The target is a PPM-type phosphatase domain-containing protein from Acidobacteriota.

Target sequence: MLRAFATTDRGPIRRTNEDAFVIDDELGVLIVADGMGGHAAGEVASRLAVEAIVGFLKRSHGEHEYSWPYGIEPHLSLNGNRLRTAIHLANRRVFRAGESHDEYTGMGTTVVCALIAGHQMIVGHVGDSRLYLLRDGLLTQTTQDDSWAAMVLGSSAFGPDAAQQHPMRNVLTNVLGAREQTDVHLQEQILAEGDRLLLCTDGLHGTLDLDALAAVLAEGTDARECADALVKKAIDGGTRDNVTALVAFCEGASHG

Starting nanobody sequence, numbered sequentially: EVQLVESGGGLVQAGGSLRLSCAASGSISSNDWMGWYRQAPGKQRVVVASISGDGDTYYSNSVKGRFTISRDNAKNTVYLQMNSLKPEDTAVYYCWLAKNLRFIYWGQGTQVTVSS

The predicted pose of the binder on its target:
């Protein structure tokens, strides 16, 4: 059983909150999205993406033979392919909106999703919003950022310190909705009792280091307490961005 | 939507030179960064060079001293002058544009082949 809560804050500098999130217990889906674009366009991008993902997951709920407009990856489960297709449809939805309205030109969003059925978790993402897993006292990042820094580290063009301090370090190398096609990253995992999940935007993880995230997630007694504390710490730590933390506790079967 | 069109690729002998250019279709500001990466078959993308709106340049160690990046903001164009080419420089070269340090647009690529 997952118990989840999300806290979001516009932050001290931005005029609007362009982050979006969903917690949907019936579908078993958790989503965080970080919208970007001109004034108001980022809010539209993140909302459209979340709506498209939820919409496809609803339409494909309980069906084994759905049309696969983006093909089937033979290495993914049925739910893996459902989430993959949902994210591709979200890309098309945001891209088409940006092409149809001059005020939305150049808009896009990140997305990070967890689709959960029983113990199975499917993680899908585009961009630099992250999913972290706390297990047995160790916090690890499940997703890999689609960022300039990650790309240059992989190529050995720069040393690790130079890449992390480069002015372009946080520039997205992949974003949902900016182009007709995007790279959708999928992973499949098995959840264990006692696991805690954090889905977040860069307003959080760009301000708090791994140790700070781990401490709050480990010490909190429920998902709401963790999410509220994380966002407060990011605000107090001087974040300049929208901040969103979605926390989920993986609890065991009924106690009785 | 910004579109990027590369040109200037081709076949050249080792020790030779090529000049790549990349024209952007959208408006480009002084806050935008431009650059190049390359990808050899079966390998990951490697950053080659980047240039800021103010003209600051960065090069990977493998091309430093041989390649020169430049830009013409009036033409929305970035150039890569490649001298002293080696067979290991063989790759598809993609230009890129980072709008307002938010996210990157990519071109379709141009093939550079350096024969020994």
């Amino acid at each position: 059983m997952l118990r989840a809560f999300a806290t979001t804050d516009r932050g001290p500098i931005r005029r609007t909150n362009e982050d979006a999130f969903v917690i949907d217990d019936e579908l078993g889906v958790l989503i965080v999205a970080d919208g970007m674009g001109g004034h108001a366009a980022g809010e539209v991008a993140s909302r459209l993406a979340v709506e498209a993902i939820v919409g496809f997951l609803k339409r494909s709920h309980g069906e084994h033979e759905y049309s696969w407009p983006y093909g089937i990856e033979p290495h993914l489960s049925l739910n893996g392919n459902r989430l993959r297709t949902a994210i591709h449809l979200a890309n098309r939805r945001v891209f088409r909106a940006g092409e149809s309205h001059d005020e939305y030109t150049g808009m896009g969003t990140t997305v990070v999703c967890a689709l959960i059925a029983g113990h199975q978790m499917i993680v899908g993402h585009v961009g630099d919003s992250r999913l972290y897993l706390l297990r047995d006292g160790l916090l690890t990042q499940t997703t890999q950022d689609d960022s300039w820094a990650a790309m240059v580290l992989g190529s050995s063009a720069f040393g690790p310190d130079a890449a992390q301090q480069h002015p372009m370090r946080n520039v997205l190398t992949n974003v949902l909705g900016a182009r007709e096609q995007t790279d959708v990253h999928l992973q499949e995992q098995i959840l264990a009792e006692g696991d805690r999940l954090l889905l977040c935007t860069d307003g959080l993880h760009g301000t708090l280091d791994l140790d700070a995230l781990a401490a709050v997630l480990a010490e909190g007694t429920d998902a709401r307490e963790c999410a509220d504390a994380l966002v407060k710490k990011a605000i107090d730590g001087g974040t300049r961005d929208n901040v969103t933390a979605l926390v989920a506790f993986c609890e065991g079967a009924s106690h009785g | 939507e910004v579109q990027l069109v590369e040109s200037g690729g081709g076949l050249v002998q080792a020790g030779g030179s090529l000049r790549l250019s990349c024209a952007a279709s959208g408006s480009i500001s002084s806050n935008d960064w431009m650059g190049w990466y390359r990808q050899a078959p079966g390998k990951q993308r490697v950053v080659v060079a980047s240039i800021s709106g103010d003209g600051d340049t960065y090069y990977s160690n493998s091309v430093k001293g041989r390649f020169t990046i430049s830009r013409d903001n009036a033409k929305n164009t970035v150039y890569l002058q490649m001298n002293s080419l080696k067979p290991e420089d063989t790759a598809v070269y993609y230009c890129w544009l980072a709008k307002n340090l938010r996210f990157i647009y990519w071109g379709q690529g141009t093939q550079v082949t350096v024969s020994s």

All structures and outcomes here are computed predictions, not measurements.

## Trial 1: position 103

Q: Is predicted binding stronger or weaker with Phe103→Tyr in the binder's CDR3?

A: Neither; it is about equal. Both rings rest against target Met36, Leu172, Val175 and Ala178. The new hydroxyl adds a hydrogen bond to target Gly106's backbone, perhaps only repaying the cost of shedding water. The starting design remains the template, our running best.

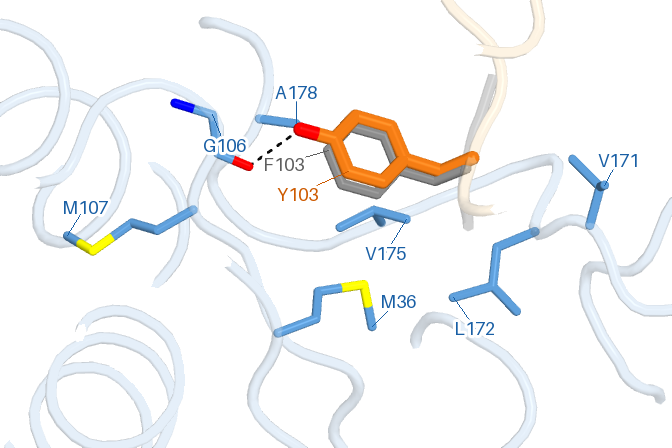
Phe103→Tyr, with the old side chain gray, the new one orange, and target residues including Met36 and Gly106 blue. The close-ups each come from a single predicted structure, whose polar contacts are dashed; the description keeps to bonds found in a majority of the models.

## Trial 2: positions 33, 58 and 103

Q: Would Trp33→Phe in CDR1, Tyr58→Gln in CDR2 and Phe103→Tyr give us a better predicted binder?

A: No, an equivalent one is predicted. The smaller Phe33 keeps tryptophan's contacts with target His166, Pro167 and Met168. Binder Gln58 still meets target Phe158 and trades packing for a hydrogen bond at His166, while binder Tyr103 repeats its added bond. Much the same surface is covered, and the template stays.

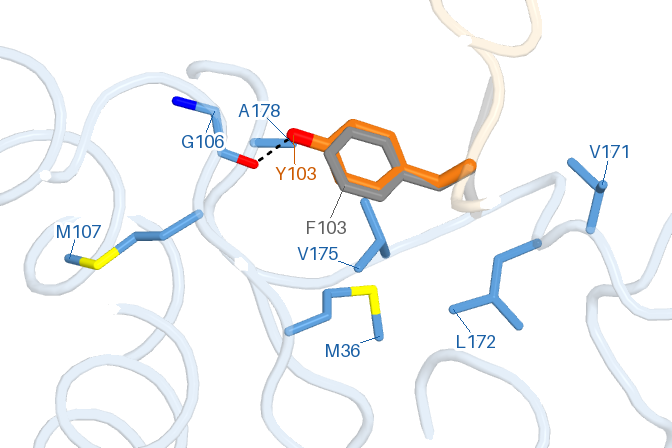
Phe103→Tyr beside target Met36, Gly106 and Leu172.

## Trial 3: positions 58, 102 and 103

Q: Do Tyr58→Gln, Arg102→Glu and Phe103→Tyr leave predicted affinity unchanged?

A: No, predicted affinity increases. In CDR3, Glu102 gives up arginine's contact with target Met36 but keeps the backbone hydrogen bond to Leu172. Binder Gln58 leaves target Phe158 and both touches and hydrogen-bonds to His166. Binder Tyr103 bonds to target Gly106, and binder Leu101 loses target Met168.

Glu102 is the new ingredient, but Trp33 also differs from the previous trial, so the charge reversal cannot take sole credit. All three mutations enter the template.

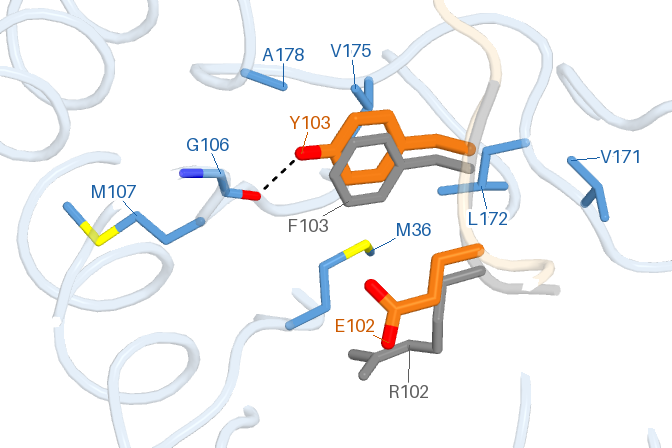
Phe103→Tyr and Arg102→Glu near target Met36, Gly106 and Leu172.

## Trial 4: positions 98, 103 and 105

Q: Can you tell me whether Ala98→Ile, Tyr103→Arg and Tyr105→Phe, all in CDR3, improve or spoil modelled binding?

A: They spoil it badly in the model, and the template stays. No reliable complex emerges, so the new contacts are unknown. Binder Ala98 and Tyr105 only graze the target, whereas Tyr103 occupies a largely nonpolar patch. Charged arginine plausibly suits that patch poorly, though isoleucine's bulk could also interfere.

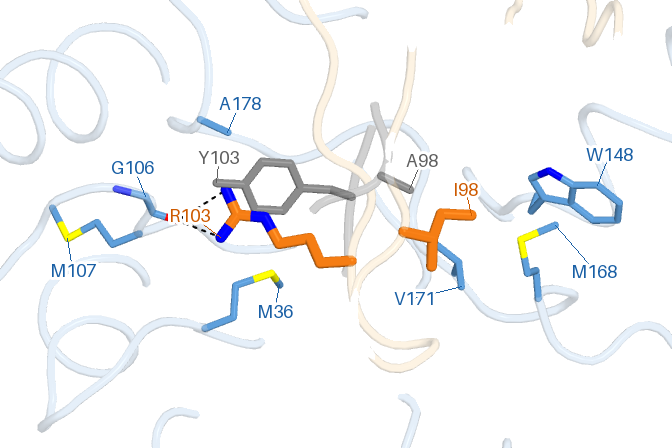
Tyr103→Arg and Ala98→Ile with target Met36, Met168 and Val171.

## Trial 5: position 50

Q: Pick the word for predicted binding with Ser50→Pro in CDR2: stronger or weaker?

A: Stronger, by a large predicted margin. Serine merely brushes target His166, while proline lies against target Trp148 and Phe158. Binder Leu101 also regains target Met168. A compact nonpolar ring probably suits these aromatic neighbours better than a hydroxyl does, and it may steady the backbone too. Pro50 joins the template.

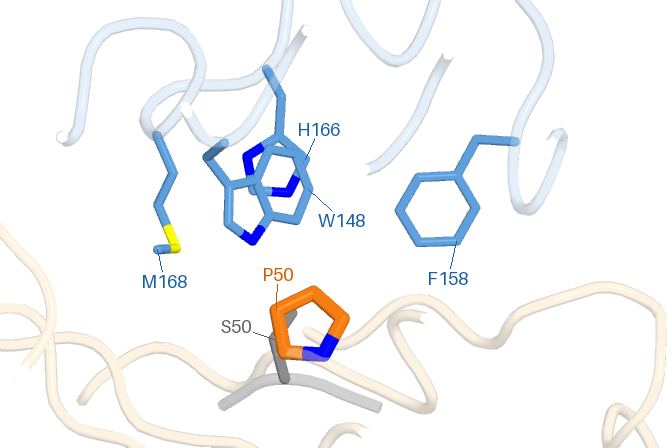
Ser50→Pro among target Trp148, Phe158, His166 and Met168.

## Trial 6: positions 31, 98 and 104

Q: Would ordering Asn31→Ile, Ala98→Ser and Ile104→Leu be expected to give us a better binder?

A: Yes, a better binder is predicted. Position 31 in CDR1 has no lasting target contact either way, and Ser98, like alanine, skims target Met168 and Val171. In CDR3, Leu104 keeps target Val171 and the backbone bond to Leu172 but drops Met168. These contacts do not explain the gain. The template takes all three mutations.

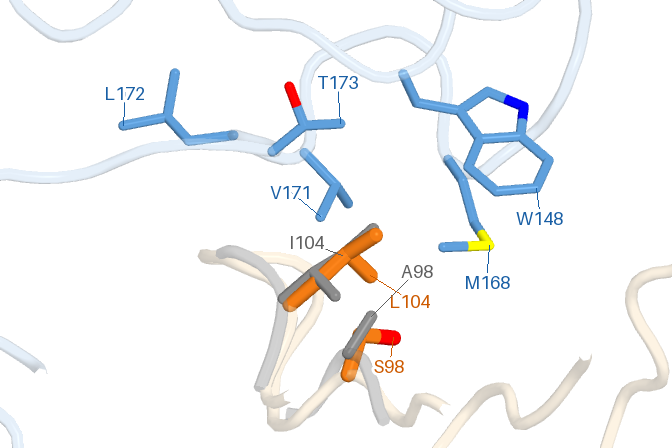
Ile104→Leu and Ala98→Ser near target Met168, Val171 and Leu172.

## Trial 7: positions 59, 104 and 105

Q: Do Tyr59→Phe, Leu104→Gly and Tyr105→Thr leave computed affinity intact?

A: No, computed affinity drops. Gly104 keeps the backbone bond to target Leu172 and adds one to Arg179, but has no side chain to cover Val171. Binder Phe59 and Thr105 make only glancing contacts. Elsewhere, binder Tyr37 takes over target Trp148 and Met151 from binder Val47. Lost packing and a floppier loop may outweigh the new bonds. We keep the template.

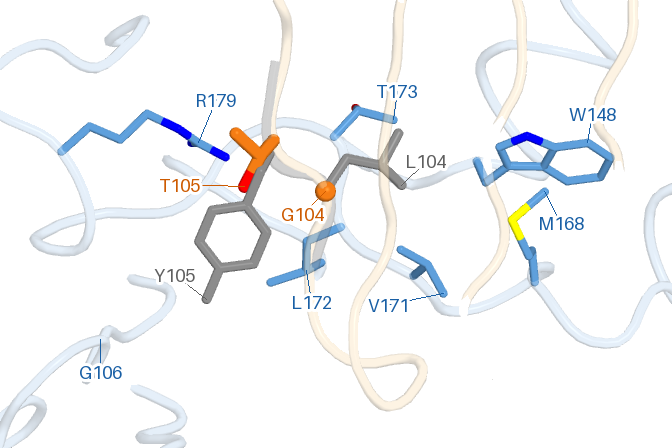
Leu104→Gly and Tyr105→Thr with target Val171, Leu172 and Arg179.

## Trial 8: positions 33, 50 and 104

Q: Would you say Trp33→Phe, Pro50→Ile and Leu104→Arg improve or spoil predicted binding?

A: They spoil predicted binding severely, leaving the template unchanged. The variant cannot be placed with confidence. In the template, Pro50 meets target Trp148 and Leu104 meets target Val171, so branching at the former or charge at the latter may be disruptive. Phe33, which preserves tryptophan's contacts in trial 2, seems less suspect.

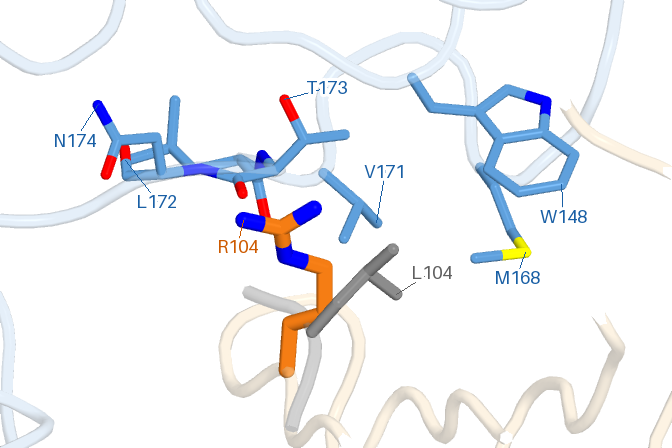
Leu104→Arg laid onto the template's pose, near target Trp148, Val171 and Leu172.

## Trial 9: position 59

Q: Stronger or weaker: what is predicted for binding with Tyr59→Arg in CDR2?

A: Predicted binding is far weaker. Tyrosine grazes target Phe158, and arginine only grazes Ala157 and Phe158. Farther away, binder Leu101 loses target Met168. The local contacts hardly explain so large a fall; tyrosine may support the nanobody's own shape. The template keeps Tyr59.

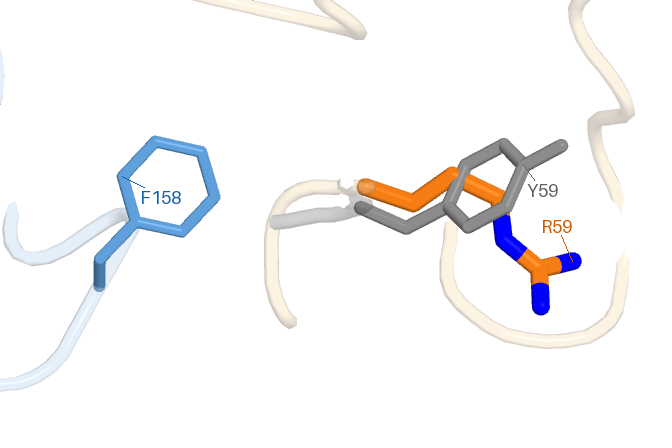
Tyr59→Arg beside target Phe158.

## Trial 10: positions 98, 101 and 104

Q: Should we expect a better binder from Ser98→Gly, Leu101→Phe and Leu104→Ala?

A: No, a far worse one is predicted, with no dependable bound structure. In the template, which we retain, both leucines touch target Val171 and Leu101 also reaches target Met168. Enlarging one and shortening the other may undo that fit, while glycine could loosen CDR3.

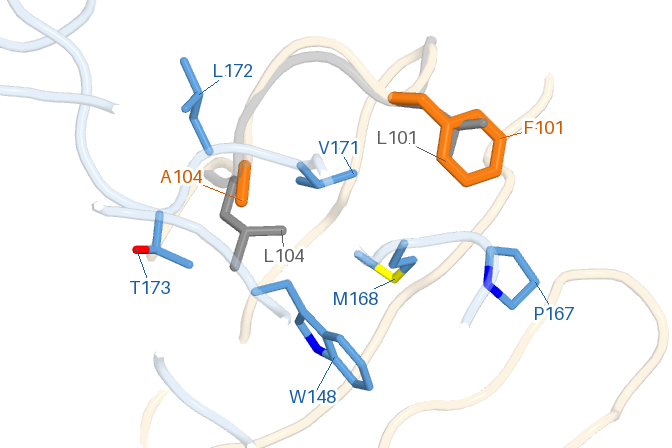
Leu104→Ala and Leu101→Phe with target Met168, Val171 and Leu172.

## Trial 11: positions 33, 50 and 104

Q: Is modelled affinity intact after Trp33→Tyr, Pro50→Gln and Leu104→Ile?

A: No, modelled affinity drops sharply. Tyr33 keeps target His166 and Met168 but loses Pro167. Gln50 still touches target Trp148 and adds a hydrogen bond there, while binder Val47 loses that tryptophan. Ile104 adds target Met168 and Thr173. Since earlier templates carry Ile104, suspicion leans toward polar Gln50 or smaller Tyr33. The template stands.

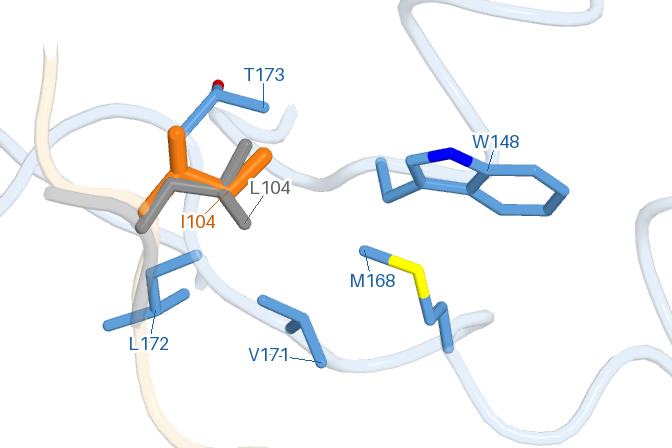
Leu104→Ile against target Met168, Val171 and Thr173.

## Trial 12: positions 96, 103 and 105

Q: Could you tell me whether Trp96→His, Tyr103→Trp and Tyr105→Thr in CDR3 help or harm predicted binding?

A: They harm predicted binding. The smaller, more polar His96 keeps target Met168 but loses Trp148. Trp103 extends its packing onto target Gly106, Met107 and Gly108 but forfeits tyrosine's hydrogen bond, and Thr105 just brushes target Arg179. Broader contact at 103 apparently cannot offset the losses, so we keep the template.

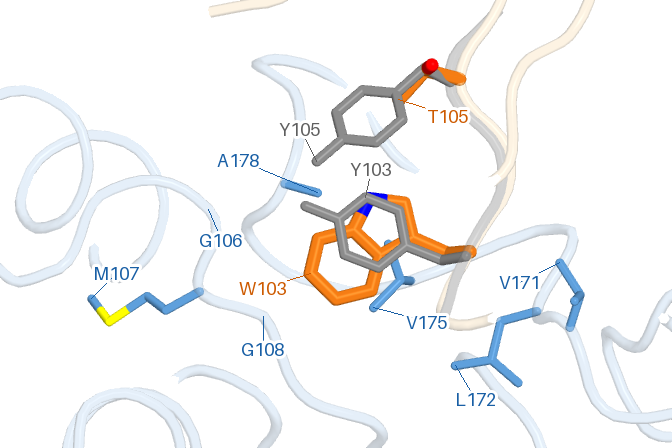
Tyr103→Trp and Tyr105→Thr near target Gly106, Met107, Gly108 and Arg179.

## Trial 13: positions 50, 56 and 103

Q: Which word fits computed binding with Pro50→Ser, Asp56→Ser and Tyr103→Phe: stronger or weaker?

A: Weaker, by a large computed margin. Ser50 gives up target Trp148, Phe103 loses the bond to target Gly106, and position 56 in CDR2 still makes no steady contact. Binder Glu1 also comes near the like-charged target Glu99. Trials 1 and 5 suggest that losing proline matters most. The template is unchanged.

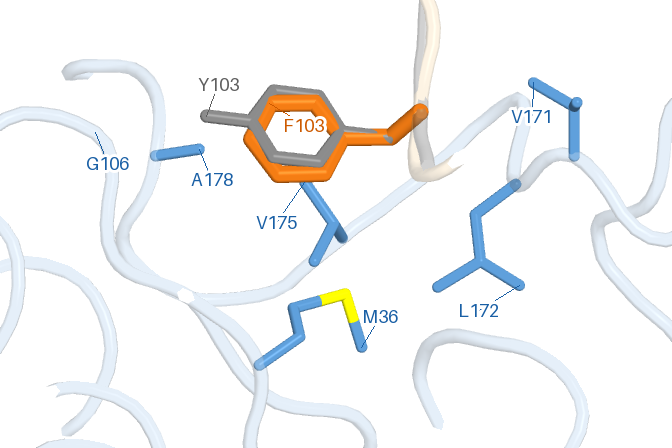
Tyr103→Phe among target Met36, Gly106 and Val175.

## Trial 14: positions 98, 103 and 104

Q: Would ordering Ser98→Ala, Tyr103→Thr and Leu104→Arg get us a better predicted binder?

A: No, the prediction is a far worse binder, too uncertainly placed to read contacts. Threonine probably cannot span tyrosine's patch around target Met36, and arginine brings charge where leucine meets target Val171. Ala98 simply restores the starting residue. The template stays.

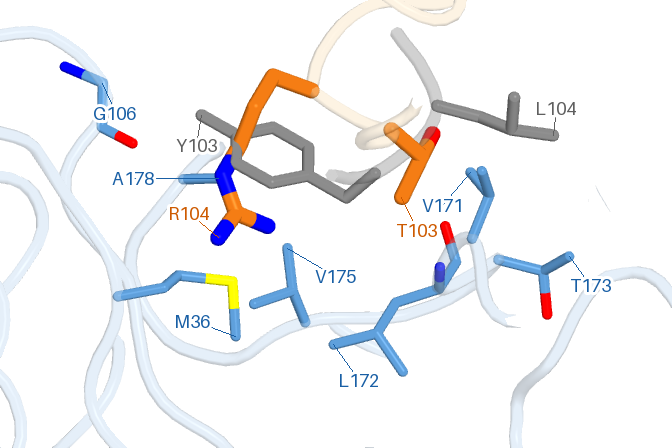
Tyr103→Thr and Leu104→Arg laid onto the template's pose, near target Met36, Val171 and Leu172.

## What the target wants

The best design comes from trial 6 and is predicted to bind far better than the start. It carries Asn31→Ile, Ser50→Pro, Tyr58→Gln, Ala98→Ser, Arg102→Glu, Phe103→Tyr and Ile104→Leu.

Final sequence: EVQLVESGGGLVQAGGSLRLSCAASGSISSIDWMGWYRQAPGKQRVVVAPISGDGDTQYSNSVKGRFTISRDNAKNTVYLQMNSLKPEDTAVYYCWLSKNLEYLYWGQGTQVTVSS

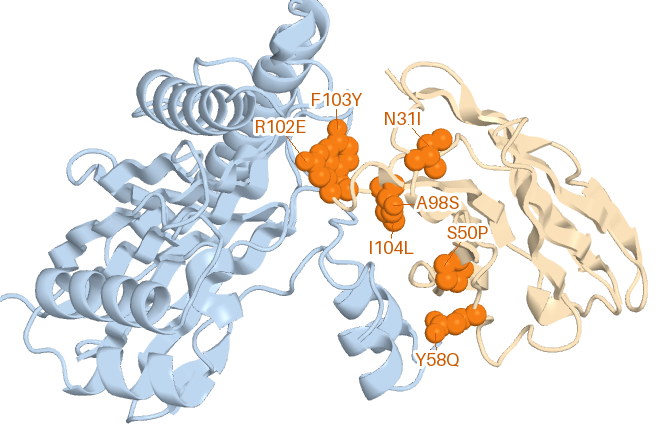
The final complex, with the target pale blue, the binder pale orange and the mutated side chains as orange spheres.

The predictions favor a closely fitted, mostly nonpolar interface. The clearest preference is proline at binder position 50, which joins Val47 and Trp96 around target Trp148. Binder Trp33 covers target His166 through Met168, and binder Gln58 meets target Phe158.

In CDR3, they favor an aromatic ring at 103 against target Met36, Leu172, Val175 and Ala178, with aliphatic side chains such as leucine at 101 and 104 against target Val171. The backbones of binder Glu102 and Leu104 hydrogen-bond to target Leu172.

They disfavor serine at 50 and arginine at 59. Less certainly, since these mutations come in combinations, they disfavor isoleucine or glutamine at 50, histidine at 96, and small or positively charged residues at 103 and 104. An extra hydrogen bond alone is no promise of better predicted binding.